Side-chain changes in a minibinder against FlgN

The binding site on the FlgN protein of Proteiniborus ethanoligenes is a long helical surface on which leucine, isoleucine, methionine and phenylalanine lie among charged and polar side chains. A binder must cover the nonpolar groups without stripping water from charges that it cannot pair. Here a 64-residue minibinder is mutated in successive steps, each mutant being made from the best design so far and compared with it. All structures and binding effects come from computation, not from measurement.

Target sequence: MAENTIYDMVSIIEEKLELLKHILDVKPKQKEAIEKEDIDAIESSLSTIQKQISAIDQLDSIYADKLKELKDRVGVESIEELDHTKFPNTIALRDRIKEIRSVLEAIKIIDDENIALMNDKFQETKKKLKNLRKGQKVVKGYSSDHDETMFINERN

Starting binder sequence: GLRAALRLYRNADPDDPDEVLRAKALAMEAFIEWQEYPADQLLDSLYVSILGKRRKGRRKPPPD

Computed backbone of the complex, before any changes:
């Protein structure tokens, strides 16, 4: 029955929503690991996220098959065409999809923050490396008024 | 890839600051490059929820 198919789709979407909420919860921990430059904690956070995404991909394959079956059975082209007075679980389905959008927006905000933070850490580390190597060069041919480090950084 | 960069960091000689800094920079760079893939996968998942199909031309995961 079409209503049973919609019920199954809601169950899949609810499971996906919980996986997405878990990904969202990992992001502040990833931010802390970046601040500390804790490479092992950063790797752990990525491994956790990769596992959740893999589980989501499996759910998406099942959901896609069910949505195709539903469209063919009922003769609609989209979820928006479903009559909720005939198919009451359509209400829950649409509401859960709205929640998925909201969680994805929250993930995007923190992702942008974490990428910017890691890029700042990356630039700091590159500068430390250049200063280490320039310090070795300066000791050999010492000149106190040379400003070479500044121009080298701009060219790279 | 990312796993290779993380191995280099773990195996860096802690008494060689050039090796440590270089390995750390490689790991940070790999993290930045890797982050675009999960965002694309999650956007595709939204498309599946709404349309039952993935986007055309979606990114594939970077090789390790």
């Amino acid at each position: 029955m079409a209503e049973n198919t919609i019920y199954d789709m809601v169950s899949i979407i609810e499971e996906k929503l919980e996986l997405l909420k878990h990904i969202l919860d990992v992001k502040p921990k990833q931010k802390e690991a970046i601040e500390k430059e804790d490479i092992d904690a950063i790797e752990s956070s990525l491994s956790t996220i990769q596992k959740q995404i893999s589980a989501i991909d499996q759910l998406d394959s099942i959901y896609a098959d069910k949505l195709k079956e539903l469209k063919d059975r009922v003769g609609v082209e989209s979820i928006e065409e479903l009559d909720h007075t005939k198919f009451p679980n359509t209400i829950a389905l649409r509401d859960r999809i709205k929640e998925i959008r909201s969680v994805l927006e929250a993930i995007k905000i923190i992702d942008d923050e974490n990428i910017a933070l890691m890029n700042d850490k990356f630039q700091e580390t590159k500068k430390k490396l250049k200063n280490l190597r320039k310090g070795q060069k300066v000791v050999k041919g010492y000149s106190s008024d040379h400003d070479e480090t500044m121009f080298i950084n701009e060219r790279n | 890839g990312l796993r290779a960069a993380l191995r280099l960091y773990r195996n860096a000689d802690p008494d060689d600051p050039d090796e440590v800094l270089r390995a750390k920079a490689l790991a940070m760079e790999a993290f930045i490059e890797w982050q675009e893939y999960p965002a694309d996968q999650l956007l595709d998942s939204l498309y599946v929820s709404i349309l039952g199909k993935r986007r055309k031309g979606r990114r594939k995961p970077p090789p390790d």

The binder's long second helix runs along the site, while its first helix meets target Ile39, Asp40 and Glu43.

Leucine in place of Met28, in the second helix, is predicted to strengthen binding. The methionine lies against target Glu37, Met118, Lys121 and Phe122. Leucine keeps these neighbours except Glu37, which it exchanges for Ile39, and binder Phe31 also comes to touch that isoleucine. A compact hydrocarbon side chain that reaches target Ile39 probably suits this largely nonpolar patch. The mutation is carried forward.

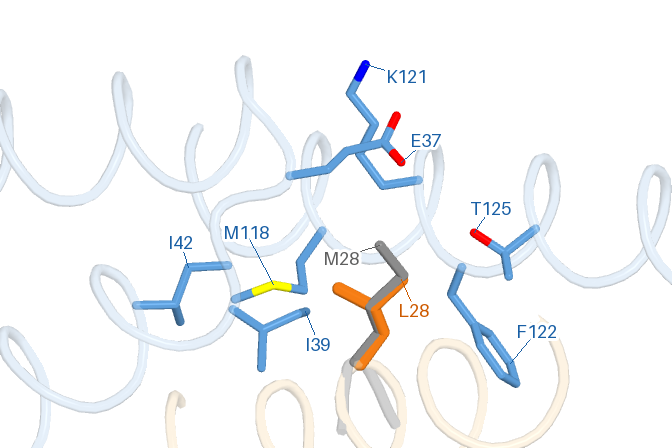
Leucine (orange) in place of Met28 (gray), with target residues including Glu37, Ile39, Met118 and Phe122 in blue. Throughout, dashed lines are the polar contacts of just the one model drawn; some don't hold up in repeat predictions, and the text doesn't count them.

With alanine in place of Phe31 and lysine in place of Arg54, predicted binding is essentially unchanged. The ring covers target Ile39, Ile42, Glu43, Leu46 and Met118, a patch that alanine only grazes. In the loop after the second helix, lysine preserves the salt bridge to target Asp57 but loses the hydrogen bond to its backbone. New contacts elsewhere, including a hydrogen bond from binder Gln35 to target Asp111, may offset these losses. The mutant is set aside.

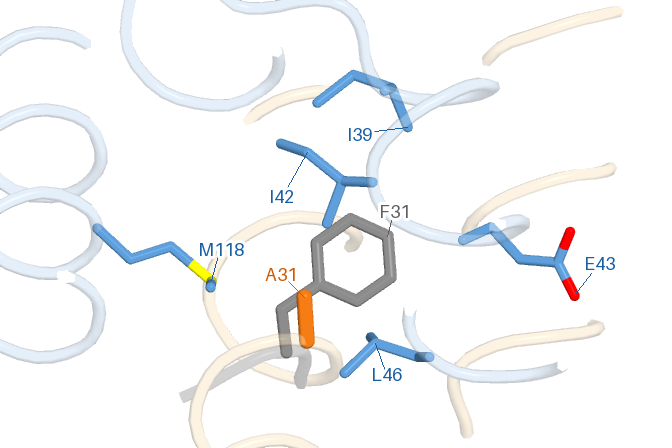
Alanine in place of Phe31, beside target Ile39, Ile42, Glu43, Leu46 and Met118.

A mutant with isoleucine in place of Phe31 and histidine in place of Arg54 ranks about level with the best design so far and is not kept. Isoleucine holds target Ile42, Leu46 and Met118 but releases Ile39 and Glu43, while histidine gives up target Asp57 and finds no lasting partner. Neither the ring nor the salt bridge appears essential.

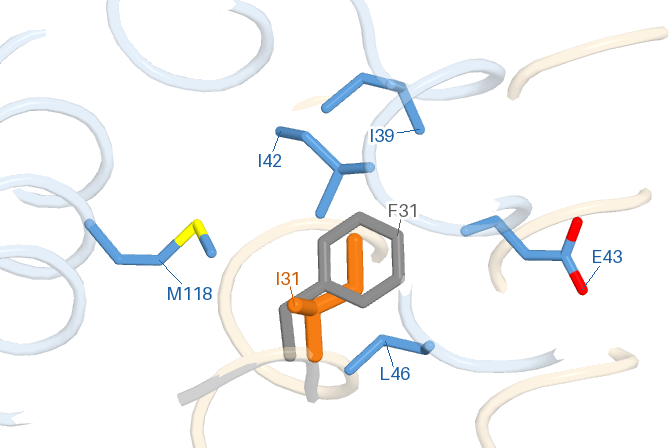
Isoleucine in place of Phe31, with target Ile39, Ile42, Glu43, Leu46 and Met118.

Isoleucine in place of Leu28 is predicted to weaken binding. It still meets target Met118, Lys121 and Phe122, but loses target Ile39, as do binder Ala27 and Phe31. Because the two side chains are isomers, shape is the likely cause: isoleucine branches next to the backbone, which restricts how it can lie in a helix. Leu28 stays.

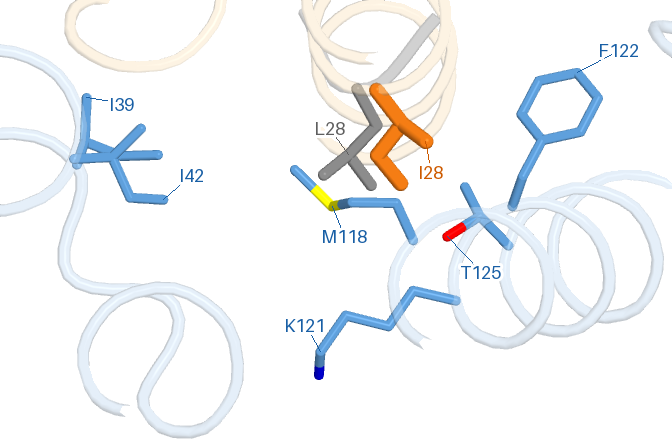
Isoleucine in place of Leu28, near target Ile39, Met118, Lys121 and Phe122.

Leucine in place of Tyr9, in the first helix, ranks lower. Either side chain touches target Ile39, but in the mutant binder Ala27, Leu28 and Phe31 all lose that residue. The tyrosine, which is retained, may help to arrange both binder helices around it.

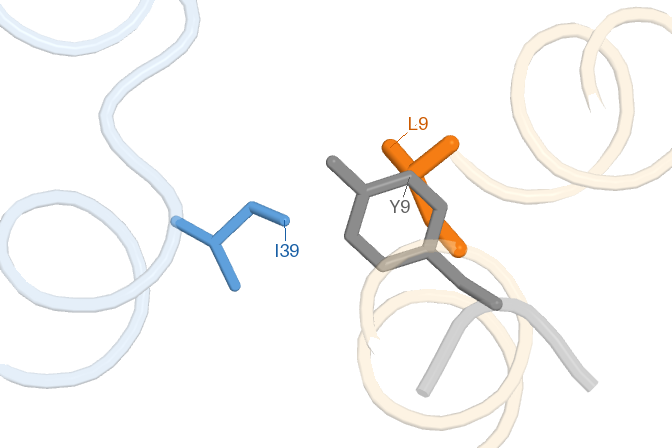
Leucine in place of Tyr9, next to target Ile39.

Alanine in place of Phe31, combined with glutamine in place of Ala39, is predicted to boost binding. Of the ring's partners, Ala31 keeps only target Met118. Farther along the second helix, where Ala39 scarcely reaches target Asp111, glutamine rests against that residue and forms a hydrogen bond with target Asp112. Binder Gln41 also gains a hydrogen bond to target Gln50. An amide is a plausible match for the acidic pair, although no mutant tests the glutamine alone. Both mutations are carried forward.

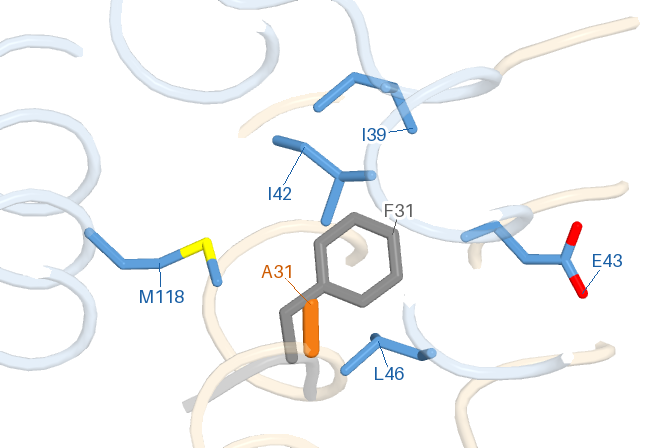
Alanine in place of Phe31, shown with target Ile39, Ile42, Glu43, Leu46 and Met118.

With tyrosine in place of Leu28 and threonine in place of Tyr37, predicted binding is reduced. The new tyrosine keeps target Ile39, Lys121 and Phe122 and adds Met118 and Thr125, while threonine loses a marginal contact with target Gln50. Binder Lys24, Gln35 and Glu36 lose their packing against target Glu37, Met118 and Ile115, respectively. The larger ring may displace its neighbours, but the two mutations cannot be separated, and neither is kept.

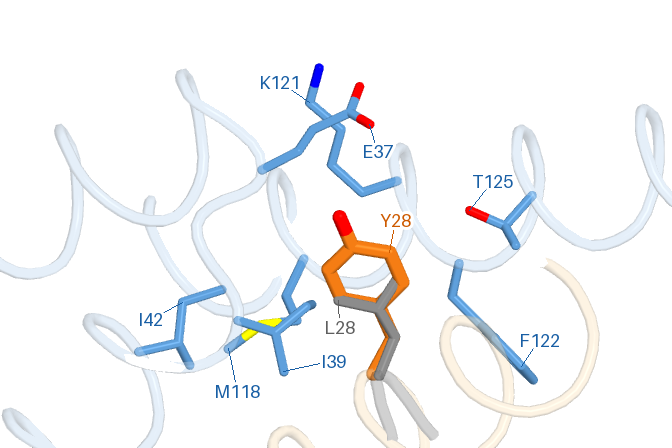
Tyrosine in place of Leu28, among target Ile39, Met118, Lys121, Phe122 and Thr125.

Tryptophan in place of Ile32 is predicted to diminish binding. Both side chains reach from the second helix to target Met118 and Asn119, but tryptophan trades target Phe122 for Ile115. The bulky indole probably fits less well than isoleucine does against the phenylalanine ring, and Ile32 remains.

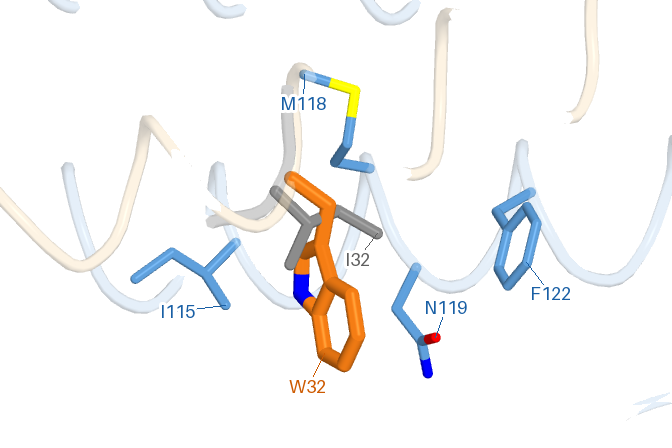
Tryptophan in place of Ile32, with target Ile115, Met118, Asn119 and Phe122.

Glutamate in place of Lys56 leaves predicted binding about the same. Neither side chain at this loop position has a persistent contact with the target, which presumably explains why reversing the charge matters so little. The best design so far stays as it is.

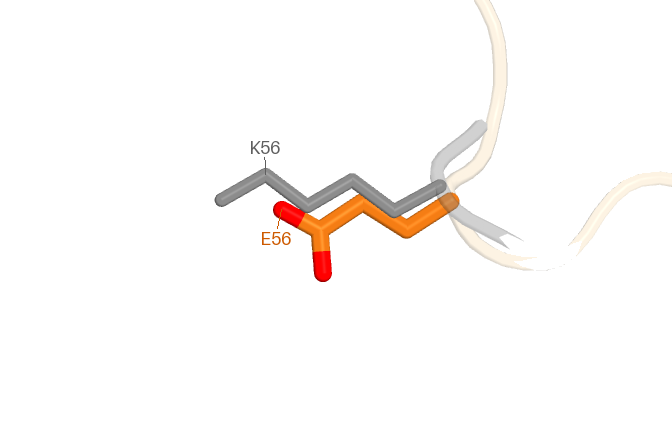
Glutamate in place of Lys56, with no target residue near enough to be drawn.

A mutant with methionine in place of Gln35, tyrosine in place of Pro38 and glutamate in place of Lys56 ranks higher. Methionine gives up a hydrogen bond to target Gln30, keeps target Ile115 and Met118, and adds Asn114. Tyrosine extends the proline's coverage of target Ile49 and Ile53 to Leu46 and Gln50, while Glu56 stays clear of the target. The gain may reflect a better nonpolar match at binder position 35, or the removal of a proline, which cannot donate a backbone hydrogen bond within the helix. All three mutations are carried forward.

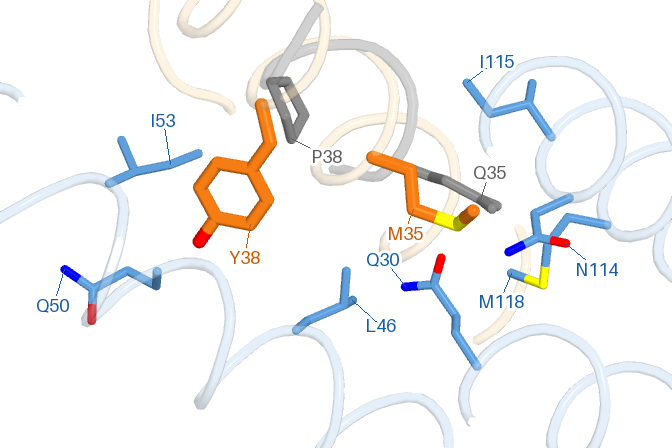
Methionine in place of Gln35 and tyrosine in place of Pro38, near target Gln30, Leu46, Gln50, Ile53, Ile115 and Met118.

Phenylalanine in place of Tyr38 makes no appreciable difference to predicted binding. It contacts the same target residues, Leu46, Ile49, Gln50 and Ile53, so the hydroxyl group seems dispensable. Tyr38 is retained.

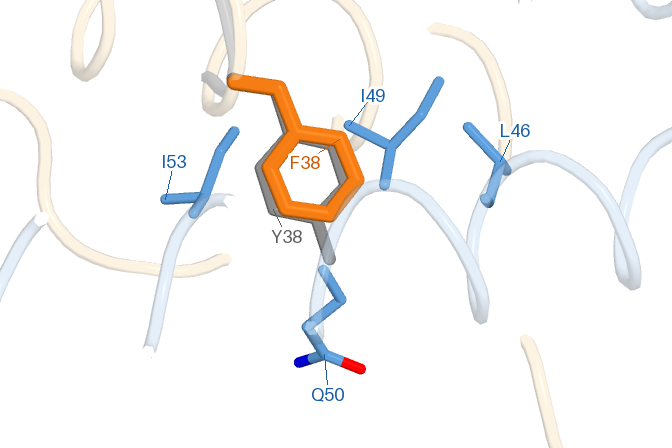
Phenylalanine in place of Tyr38, beside target Leu46, Ile49, Gln50 and Ile53.

With aspartate in place of Tyr38, the design ranks about the same. The short acidic side chain loses target Leu46 and Ile49, but stays against Gln50 and Ile53 and forms a hydrogen bond to Gln50. Either that bond compensates or the ring contributes little. The mutation is not adopted.

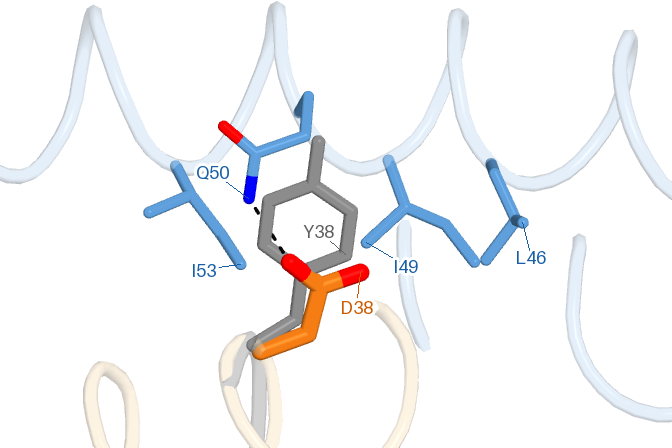
Aspartate in place of Tyr38, with target Leu46, Ile49, Gln50 and Ile53.

Glutamate in place of Met35, tryptophan in place of Glu36 and tyrosine in place of Gln41 are together predicted to weaken binding greatly. Glu35 leaves the methionine's site and only brushes target Leu46 and Gln50. Whereas Glu36 touches just target Ile115, tryptophan takes over target Asn114, Ile115 and Met118 and extends to Gln30, Ile34, Leu46 and Phe122. Tyr41 loses the glutamine's contact with target Ile53. These changes suggest a repositioned helix, perhaps because a charge is costly to bury at binder position 35 and the indole competes for its site. No single mutation can be blamed, and all are discarded.

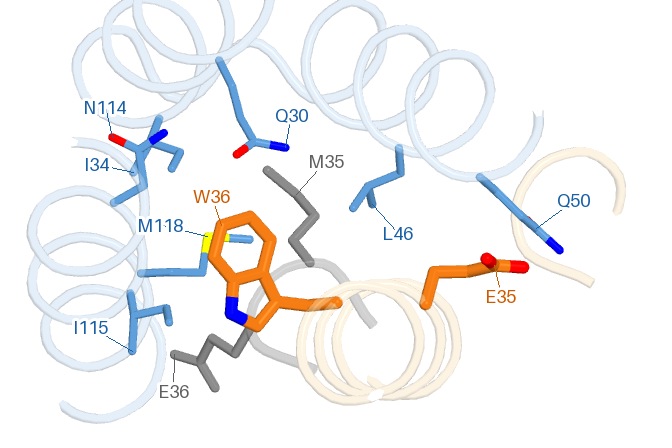
Glutamate in place of Met35 and tryptophan in place of Glu36, with the previous binder superimposed on the new pose, near target Gln30, Leu46, Gln50, Ile115 and Met118.

Tyrosine in place of Leu6, glycine in place of Ala25 and asparagine in place of Gly52 reduce predicted binding. In the first helix, tyrosine keeps target Glu43 and adds Ile39 and a hydrogen bond to Asp40, but binder Arg10 loses its salt bridge to that aspartate. Glycine barely reaches target Phe122, on which the alanine rests. In the loop, asparagine sits more closely against target Ala64 and Leu67, while binder Leu51 loses a backbone hydrogen bond with target Lys71. The lost interactions, along with glycine's tendency to loosen a helix, may outweigh the gains. None of these mutations is kept.

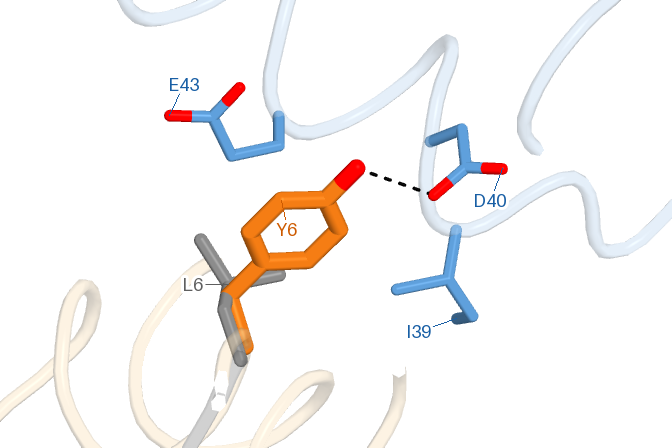
Tyrosine in place of Leu6, beside target Ile39, Asp40 and Glu43.

With methionine in place of Ile50, near the end of the second helix, predicted binding is effectively unchanged. Isoleucine only skims target Leu67, Ile79, Ile97 and Arg101, and methionine remains similarly marginal while losing Leu67. The position appears peripheral, and Ile50 stays.

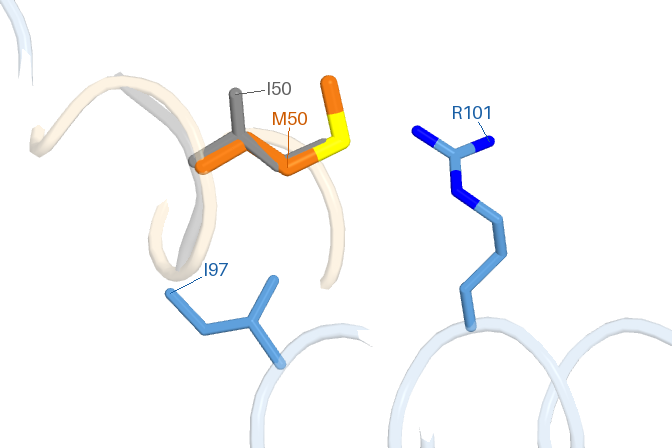
Methionine in place of Ile50, near target Ile97 and Arg101.

Asparagine in place of Tyr38 ranks on a par with the best design so far and is not adopted. Of the ring's partners it keeps only target Ile53, so the extent of contact does not explain the ranking here. This tolerance suggests that the earlier gain owes more to Met35 or to the loss of proline than to the aromatic ring.

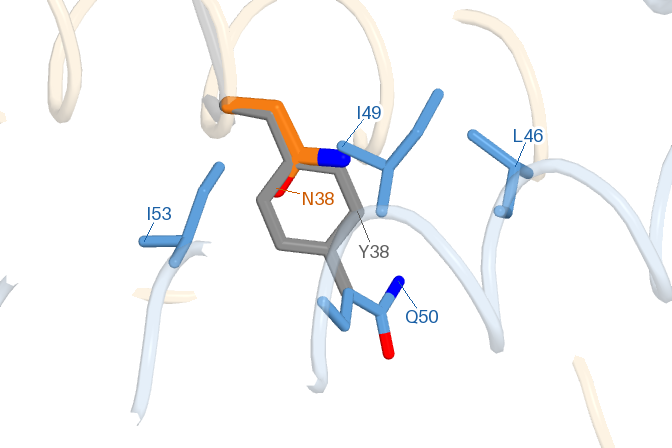
Asparagine in place of Tyr38, with target Leu46, Ile49, Gln50 and Ile53.

The best design overall carries Leu28, Ala31, Met35, Tyr38, Gln39 and Glu56. It ranks far higher than the starting design, and its interface is predicted with confidence.

Final binder sequence: GLRAALRLYRNADPDDPDEVLRAKALALEAAIEWMEYYQDQLLDSLYVSILGKRREGRRKPPPD

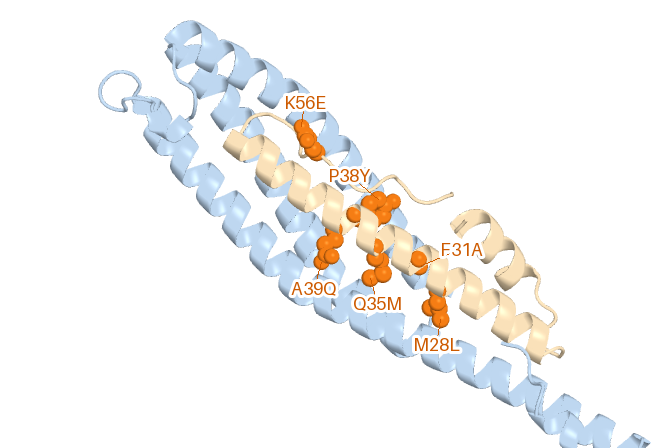
The whole final complex, with the target in pale blue, the binder in pale orange and the side chains that differ from the start as orange spheres.

Against this target, the predictions favor a long helix with medium-sized nonpolar side chains facing target Ile39, Ile115, Met118 and Phe122. Single mutations support leucine at binder position 28, isoleucine at 32 and, on the first helix, tyrosine at 9. Methionine at 35 and glutamine at 39, the latter paired with target Asp112, are supported only in combination with other mutations. Binder Leu42 and Leu46 extend the modelled nonpolar face, Arg10, Asp18 and Lys24 form salt bridges, and Ser45 and Ser49 supply hydrogen bonds, although none of these is tested by mutation. Binder position 31 can be small, position 38 accepts aromatic or short polar residues, and positions 50, 54 and 56 appear tolerant. The predictions disfavor isoleucine at 28, tryptophan at 32 and leucine at 9. Less certainly, because the evidence comes from combined mutations, they argue against a large ring at 28, glycine at 25, and a charge at 35 beside a bulky aromatic residue at 36.